# Side-chain swaps in a nanobody against a DUF721 protein

The target is a DUF721 domain-containing protein from Cyanobacteriota: MNWFAQLTRLILDFYRENPVELRQLQGLKACRLSRRWGVLRIECRDRQVAETLLAAQDLLKEPISELRIAHQINILVNGVLISSLVVDPTKLTFS

The starting binder is a nanobody (VHH), numbered sequentially along its chain: EVQLVESGGGLVQAGGSLRLFCAASGFTVSDYAVAWLRQAPGKRREWVAMIMKTGETFYADSVKDRFTISRDNAKNTVSLQMNSLKPEDTAIYFCAAKPGRRGGRSLRFQHWGQGTQVTVSS

Every structure and binding effect described here is predicted by computation rather than measured.

## F58Y/L107I

The first candidate combines F58Y in CDR2 with L107I in CDR3, and predicted affinity rises sharply. Phe58 lies against the target's helical Gln6, Arg9 and Leu10. Tyrosine keeps those contacts and also reaches target Asp13, forming a hydrogen bond well suited to a phenolic hydroxyl. Ile107 gives up leucine's contacts with target Tyr15 and Glu62 and only grazes Glu66.

The hydrogen bond is a plausible source of the gain, although this candidate cannot separate the two swaps. Both are carried forward into the reference, the best design so far, against which the next candidate is judged.

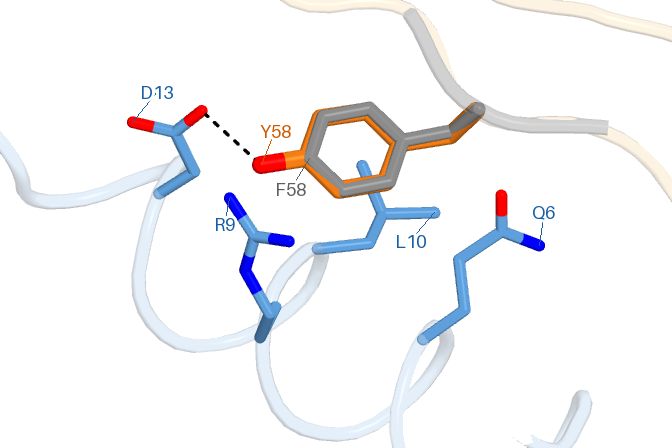
F58Y is shown with the old side chain in gray, the new one in orange, and target Gln6, Arg9, Leu10 and Asp13 in blue. In every panel, a dashed line is a polar contact in that particular model; the description keeps to bonds found in a majority of the models.

## M52L

M52L, in CDR2, is computed to be strongly unfavorable. Met52 rests against target Asp13, whereas the leucine variant cannot be placed reliably on the target. A branched side chain may fit poorly where flexible methionine lies, but there are no dependable new contacts to confirm this. Met52 stays.

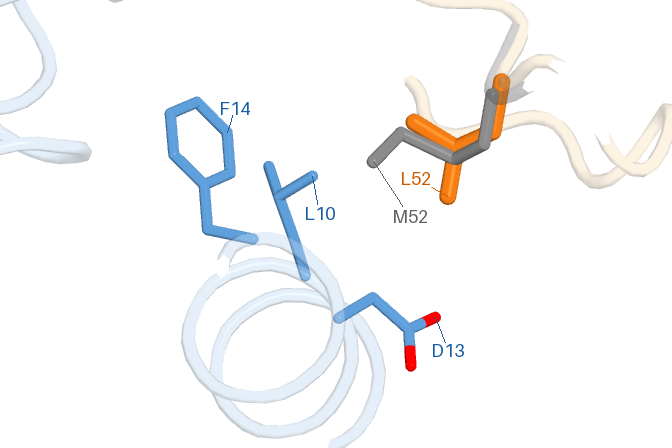
M52L is shown beside target Leu10, Asp13 and Phe14.

## Y58W

With Y58W, the nanobody is expected to be a much weaker binder. Tyr58 combines packing along the target helix with its bond to Asp13, and tryptophan yields no trustworthy complex. The larger indole presumably cannot reproduce that geometry, despite being aromatic and a hydrogen-bond donor. The reference keeps tyrosine.

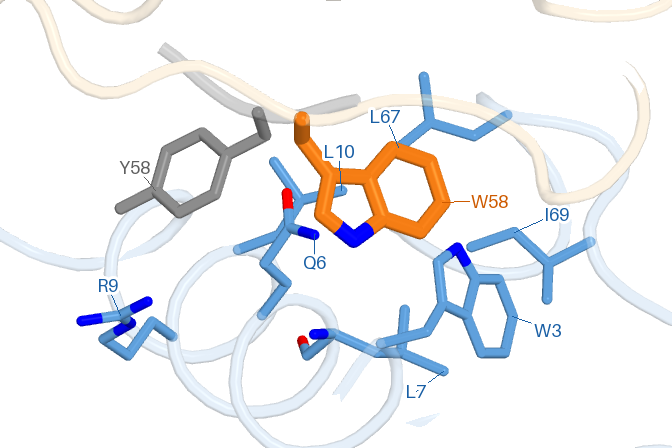
Y58W appears among target residues including Trp3, Gln6, Arg9 and Leu10.

## T54D

Predicted affinity falls with T54D in CDR2. Thr54 touches Arg16 in a target loop, and aspartate preserves the contact while adding a salt bridge. Elsewhere, binder Ile107 gains packing and binder Trp47 loses touch with target Trp3.

These contacts do not readily explain the decline. One possibility is that the ion pair fails to repay the cost of stripping water from a carboxylate. Thr54 is retained.

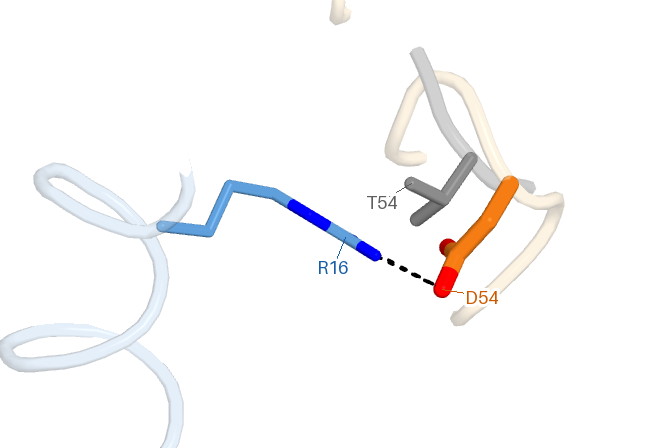
T54D is shown next to target Arg16.

## E56R/F109P

Pairing E56R in CDR2 with F109P in CDR3 is computed to be highly unfavorable. In the reference, Glu56 forms a salt bridge with target Arg9, while Phe109 lies against target Glu66 and Leu67 and hydrogen-bonds to Glu66 through its backbone.

No reliable bound arrangement emerges for the candidate. Arginine would bring like charges together, and proline would remove both an aromatic ring and a backbone amide hydrogen. Either swap could be responsible, and neither is kept.

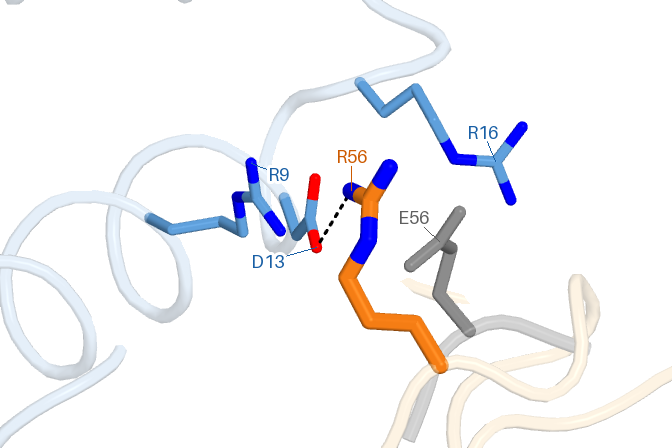
E56R is drawn with target Arg9, Asp13 and Arg16.

## K98M

The CDR3 swap K98M is computed to be favorable. Both lysine and methionine contact target Phe14, but methionine does so without bringing a charge to the hydrophobic surface, which probably makes it easier to bury. Binder Ile107 also picks up contacts with target Phe14 and Tyr15, although binder Trp47 and Arg101 lose theirs with target Trp3 and Asn18, respectively. This candidate becomes the reference.

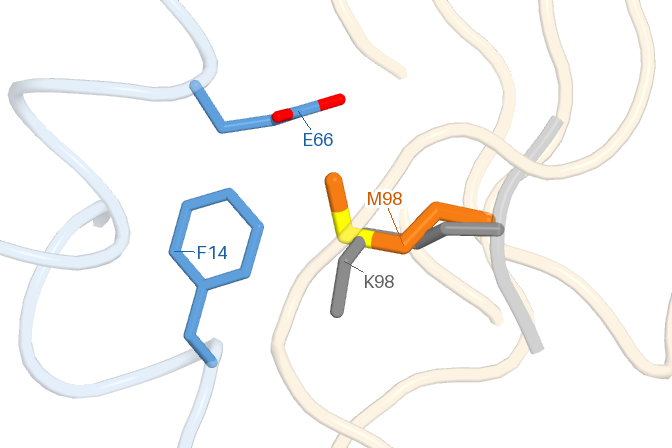
K98M is shown with target Phe14 and Glu66.

## Y58V

Y58V makes predicted affinity fall steeply. Valine touches only target Trp3 and Gln6, losing tyrosine's contacts with Arg9, Leu10 and Asp13. The nanobody shifts, and its framework Trp47 leaves target Leu10 and Leu67 for Trp3 and Arg35. Tyrosine thus appears to help position the whole binding face, and it stays.

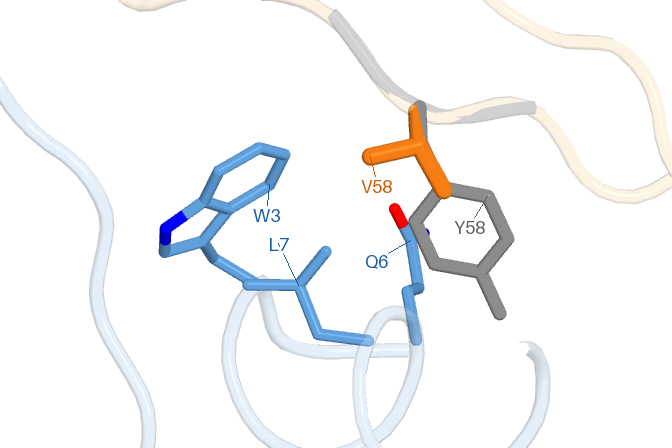
Y58V is shown near target Trp3, Gln6 and Leu7, with the old binder superimposed on the new pose.

## F109K

A far weaker binder is expected from F109K. The phenylalanine contacts Glu66 and Leu67 on a target helix, and with lysine the binding mode becomes uncertain. A flexible, charged chain is probably a poor substitute for a flat, nonpolar ring beside a leucine. The swap is dropped.

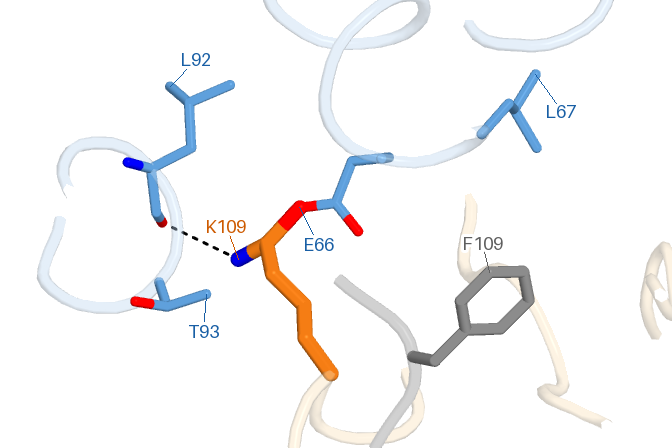
F109K appears with target Glu66, Leu67, Leu92 and Thr93.

## Y58N

The swap Y58N is computed to be very unfavorable. No convincing complex is obtained to compare with that of tyrosine. Asparagine can donate hydrogen bonds, but it is likely too short to cover target Gln6, Arg9 and Leu10 while reaching Asp13. The reference is unchanged.

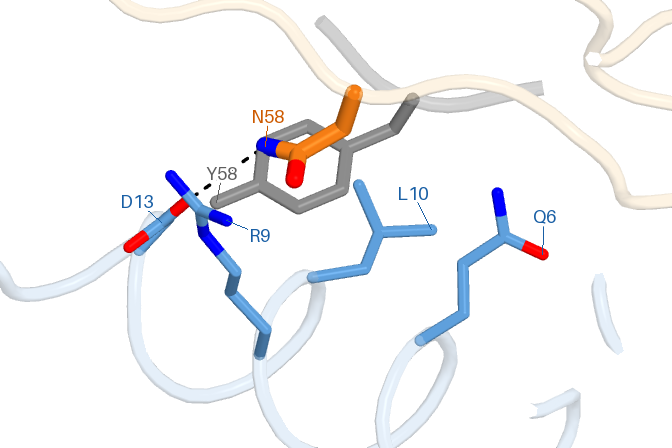
Y58N is drawn beside target Gln6, Arg9, Leu10 and Asp13.

## Y58R

Predicted affinity falls a long way with Y58R. The model settles on no dependable orientation, so any explanation is tentative. Arginine could in principle pair with target Asp13, but it would sacrifice tyrosine's ring packing and bring positive charge near target Arg9. Tyr58 remains.

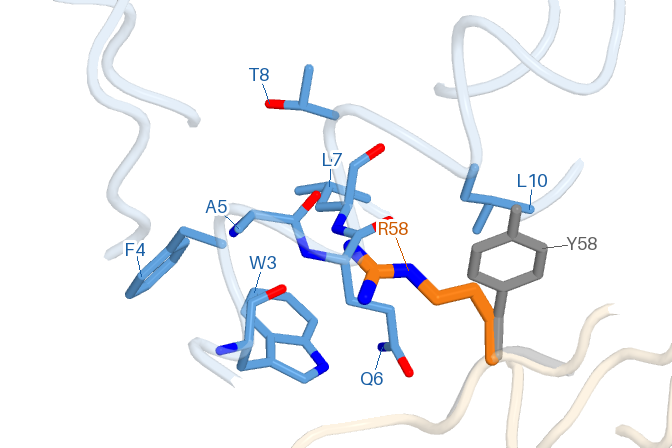
The Y58R variant is overlaid on the earlier design's pose, near target residues including Trp3, Gln6, Leu7 and Leu10.

## D31N/I107F

Together, D31N in CDR1 and I107F in CDR3 leave predicted affinity about the same. Position 31 has no persistent target contact with either side chain. Phe107 keeps isoleucine's packing against target Phe14, Tyr15 and Glu62, along with the backbone hydrogen bond to Glu62, but loses Pro63 and Glu66. Gains elsewhere, such as binder Met52 meeting target Phe14, may compensate. Neither swap is adopted.

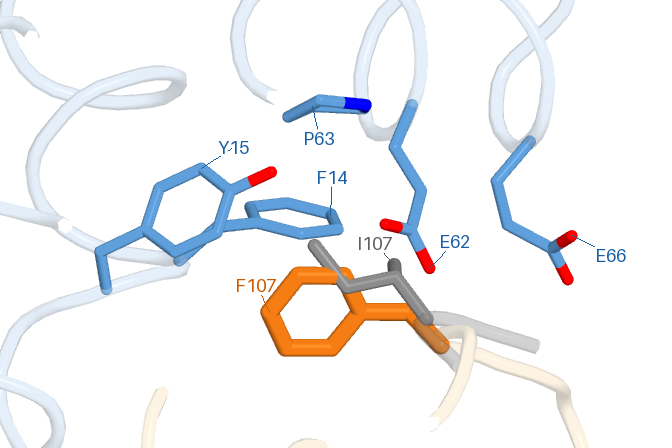
I107F is shown with target Phe14, Tyr15, Glu62, Pro63 and Glu66.

## Y58F

Reverting to phenylalanine with Y58F is expected to give a much weaker binder. The ring still lies against target Gln6, Arg9 and Leu10, but its contact and hydrogen bond with Asp13 disappear. Binder Glu56 also ends up close to that like-charged aspartate.

Because only a hydroxyl is removed, this swap isolates its predicted value and supports a role for F58Y in the first candidate's gain. The reference retains Tyr58.

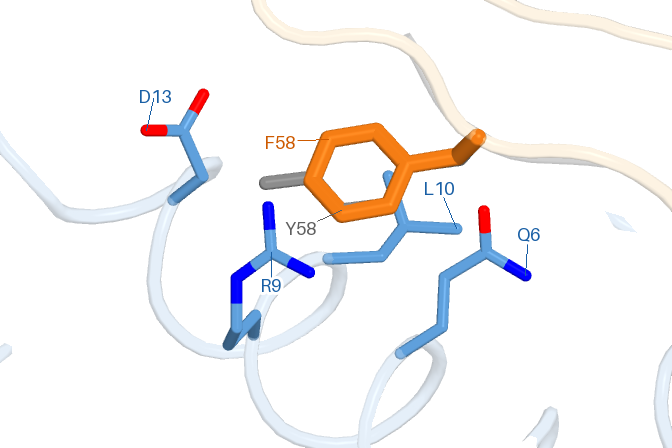
Y58F appears against target Gln6, Arg9, Leu10 and Asp13.

## Y58Q/R101H

Combining Y58Q with the CDR3 swap R101H is computed to be unfavorable. The nanobody adopts a different orientation, in which Gln58 touches only target Trp3 and Gln6. Arg101 had contacted target Tyr15 and formed salt bridges with Glu21 and Glu62. His101 instead nestles against target Phe14, Tyr15 and Asn18, with a hydrogen bond to Glu62 and a backbone-to-backbone bond to Phe14.

The decline is milder than for the other replacements of Tyr58, but neither swap is tested alone, so histidine cannot be credited with a partial rescue. Both are set aside.

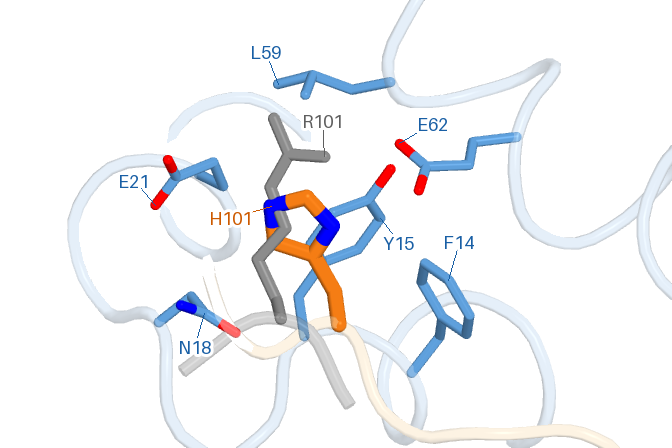
R101H is drawn among target Phe14, Tyr15, Asn18, Glu21, Leu59 and Glu62.

## I107F

On its own, I107F is computed to be roughly neutral. The ring again holds on to target Phe14, Tyr15 and Glu62 while releasing Pro63 and Glu66, and binder Met52 and Met98 gain contacts with target Phe14 and Glu66, respectively. The site seems to accept either hydrophobic shape, which also suggests that D31N did little. Ile107 stays.

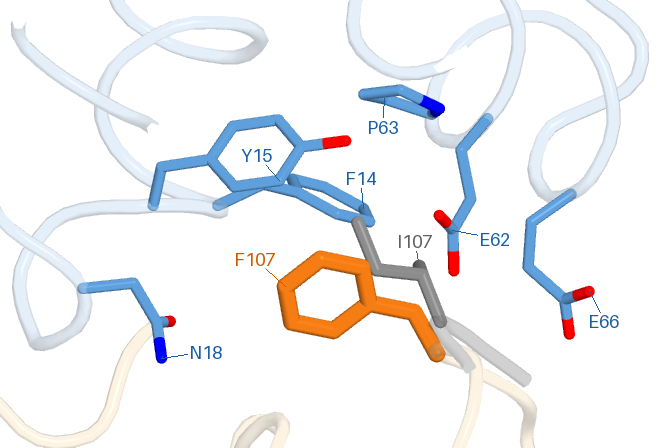
I107F is shown amid target Phe14, Tyr15, Asn18, Glu62, Pro63 and Glu66.

## R108L

With R108L in CDR3, predicted affinity falls sharply. Arg108 lies along target Glu66 and forms a salt bridge with it, whereas leucine hardly reaches that residue. Losing both length and complementary charge is the likely cause, and arginine is kept.

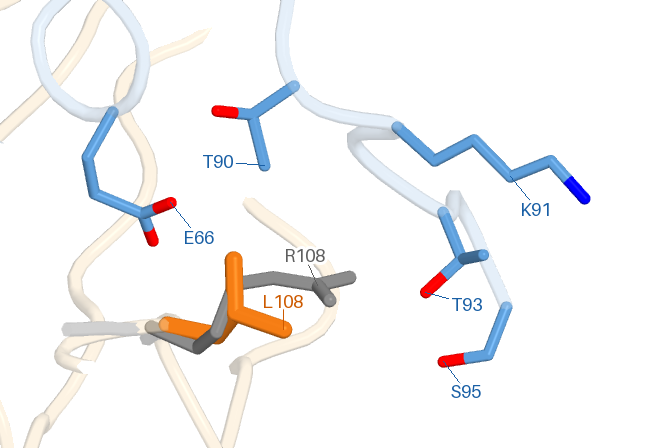
R108L appears with target Glu66, Thr90, Lys91, Thr93 and Ser95.

## R108N

The R108N candidate is expected to be a weaker binder. Asparagine also loses the salt bridge and merely brushes target Glu66, and the backbone bond from binder Ile107 to target Glu62 disappears. A polar amide may suit these surroundings better than leucine does, but it does not replace arginine in the reference.

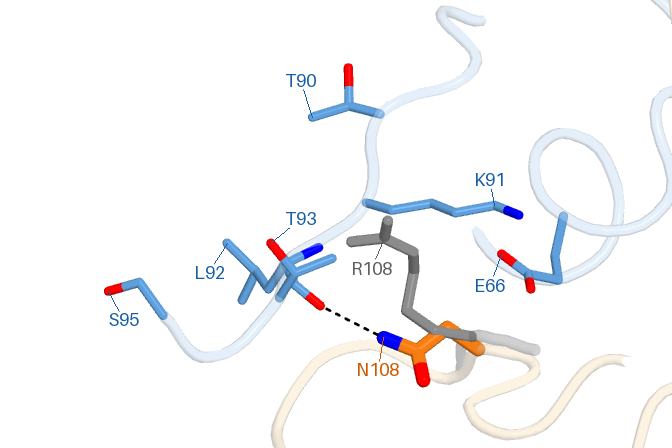
R108N is drawn near target residues including Glu66, Lys91, Leu92 and Thr93.

## F109R

F109R is computed to be strongly unfavorable. Phenylalanine's defined contacts with target Glu66 and Leu67 give way to an unreliable model, as they do with lysine. Although Glu66 is acidic, this position appears to need nonpolar packing more than an opposite charge, which neighboring binder Arg108 already supplies. Phe109 remains.

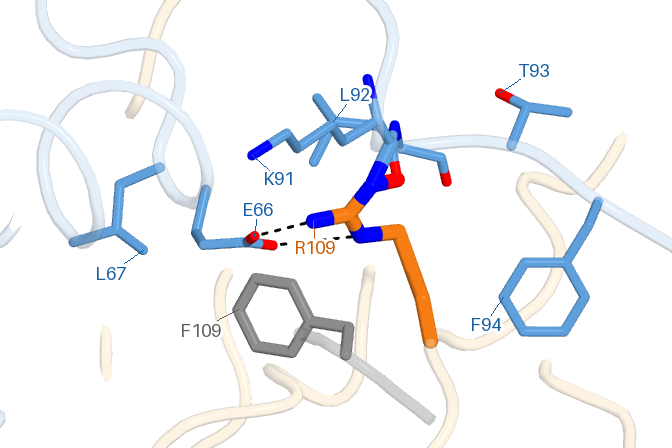
F109R is shown with target residues including Glu66, Leu67, Leu92 and Phe94.

## M50F

A large fall in predicted affinity follows M50F in CDR2. Met50 contacts target Phe14, while phenylalanine touches Leu10 and Leu67 as well. The broader contact does not explain the result, though a rigid ring might crowd a space to which methionine can adapt. The swap is not kept.

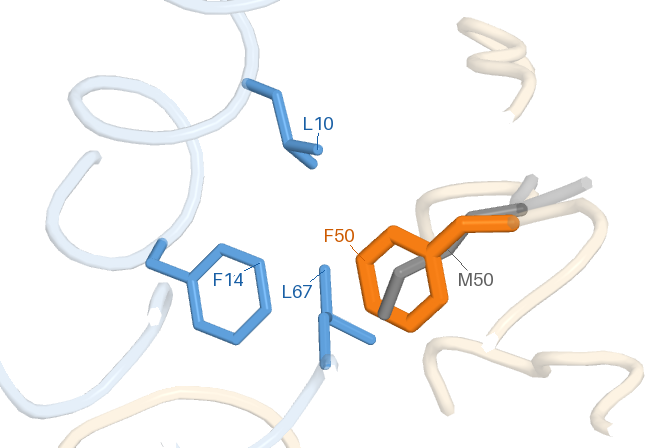
M50F appears beside target Leu10, Phe14 and Leu67.

## A33I

Predicted affinity rises with A33I in CDR1. Alanine makes no lasting contact with the target, but isoleucine reaches target Phe14, and binder Met52 now touches that residue too. The larger aliphatic side chain probably fills unused space around the ring. This swap is carried forward.

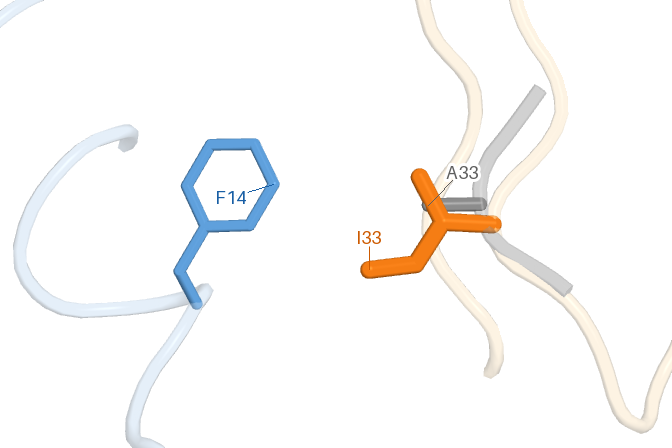
A33I is shown next to target Phe14.

## A33I/F58Y/K98M/L107I

The best design overall carries A33I/F58Y/K98M/L107I. It has a confidently modelled interface and is expected to be a much stronger binder than the starting nanobody.

Its sequence is: EVQLVESGGGLVQAGGSLRLFCAASGFTVSDYIVAWLRQAPGKRREWVAMIMKTGETYYADSVKDRFTISRDNAKNTVSLQMNSLKPEDTAIYFCAAMPGRRGGRSIRFQHWGQGTQVTVSS

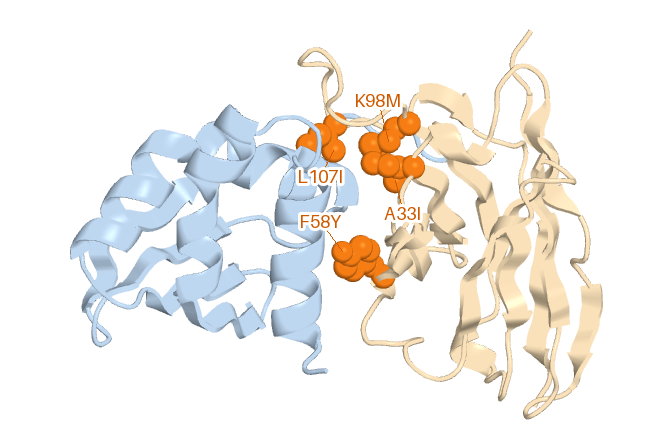
The whole final complex is shown with the target in pale blue, the binder in pale orange, and side chains that differ from the start as orange spheres.

## What the target wants from a binder

The predictions favor tyrosine at binder position 58, where the ring covers target Gln6, Arg9 and Leu10 and the hydroxyl bonds to Asp13. They also favor uncharged, hydrophobic side chains around target Phe14, supplied by binder Ile33, Met50, Met52, Met98 and Ile107. Shape matters within this cluster: position 107 accepts phenylalanine, whereas phenylalanine at 50 and leucine at 52 are strongly disfavored.

At target Glu66 and Leu67, the preferred binder residues are a long, positive Arg108 and a nonpolar, aromatic Phe109. The final model also places framework Trp47 against target Leu10 and Leu67. Its salt bridges link binder Glu56 to target Arg9, binder Lys53 and Arg102 to target Glu17, and binder Arg101 to target Glu21 and Glu62, although no candidate isolates their contributions.

The predictions argue against replacing Tyr58, putting a short neutral residue at 108, or placing positive charge at 109. They also disfavor aspartate at 54 despite its salt bridge, so an added contact alone is not enough reason to keep a swap.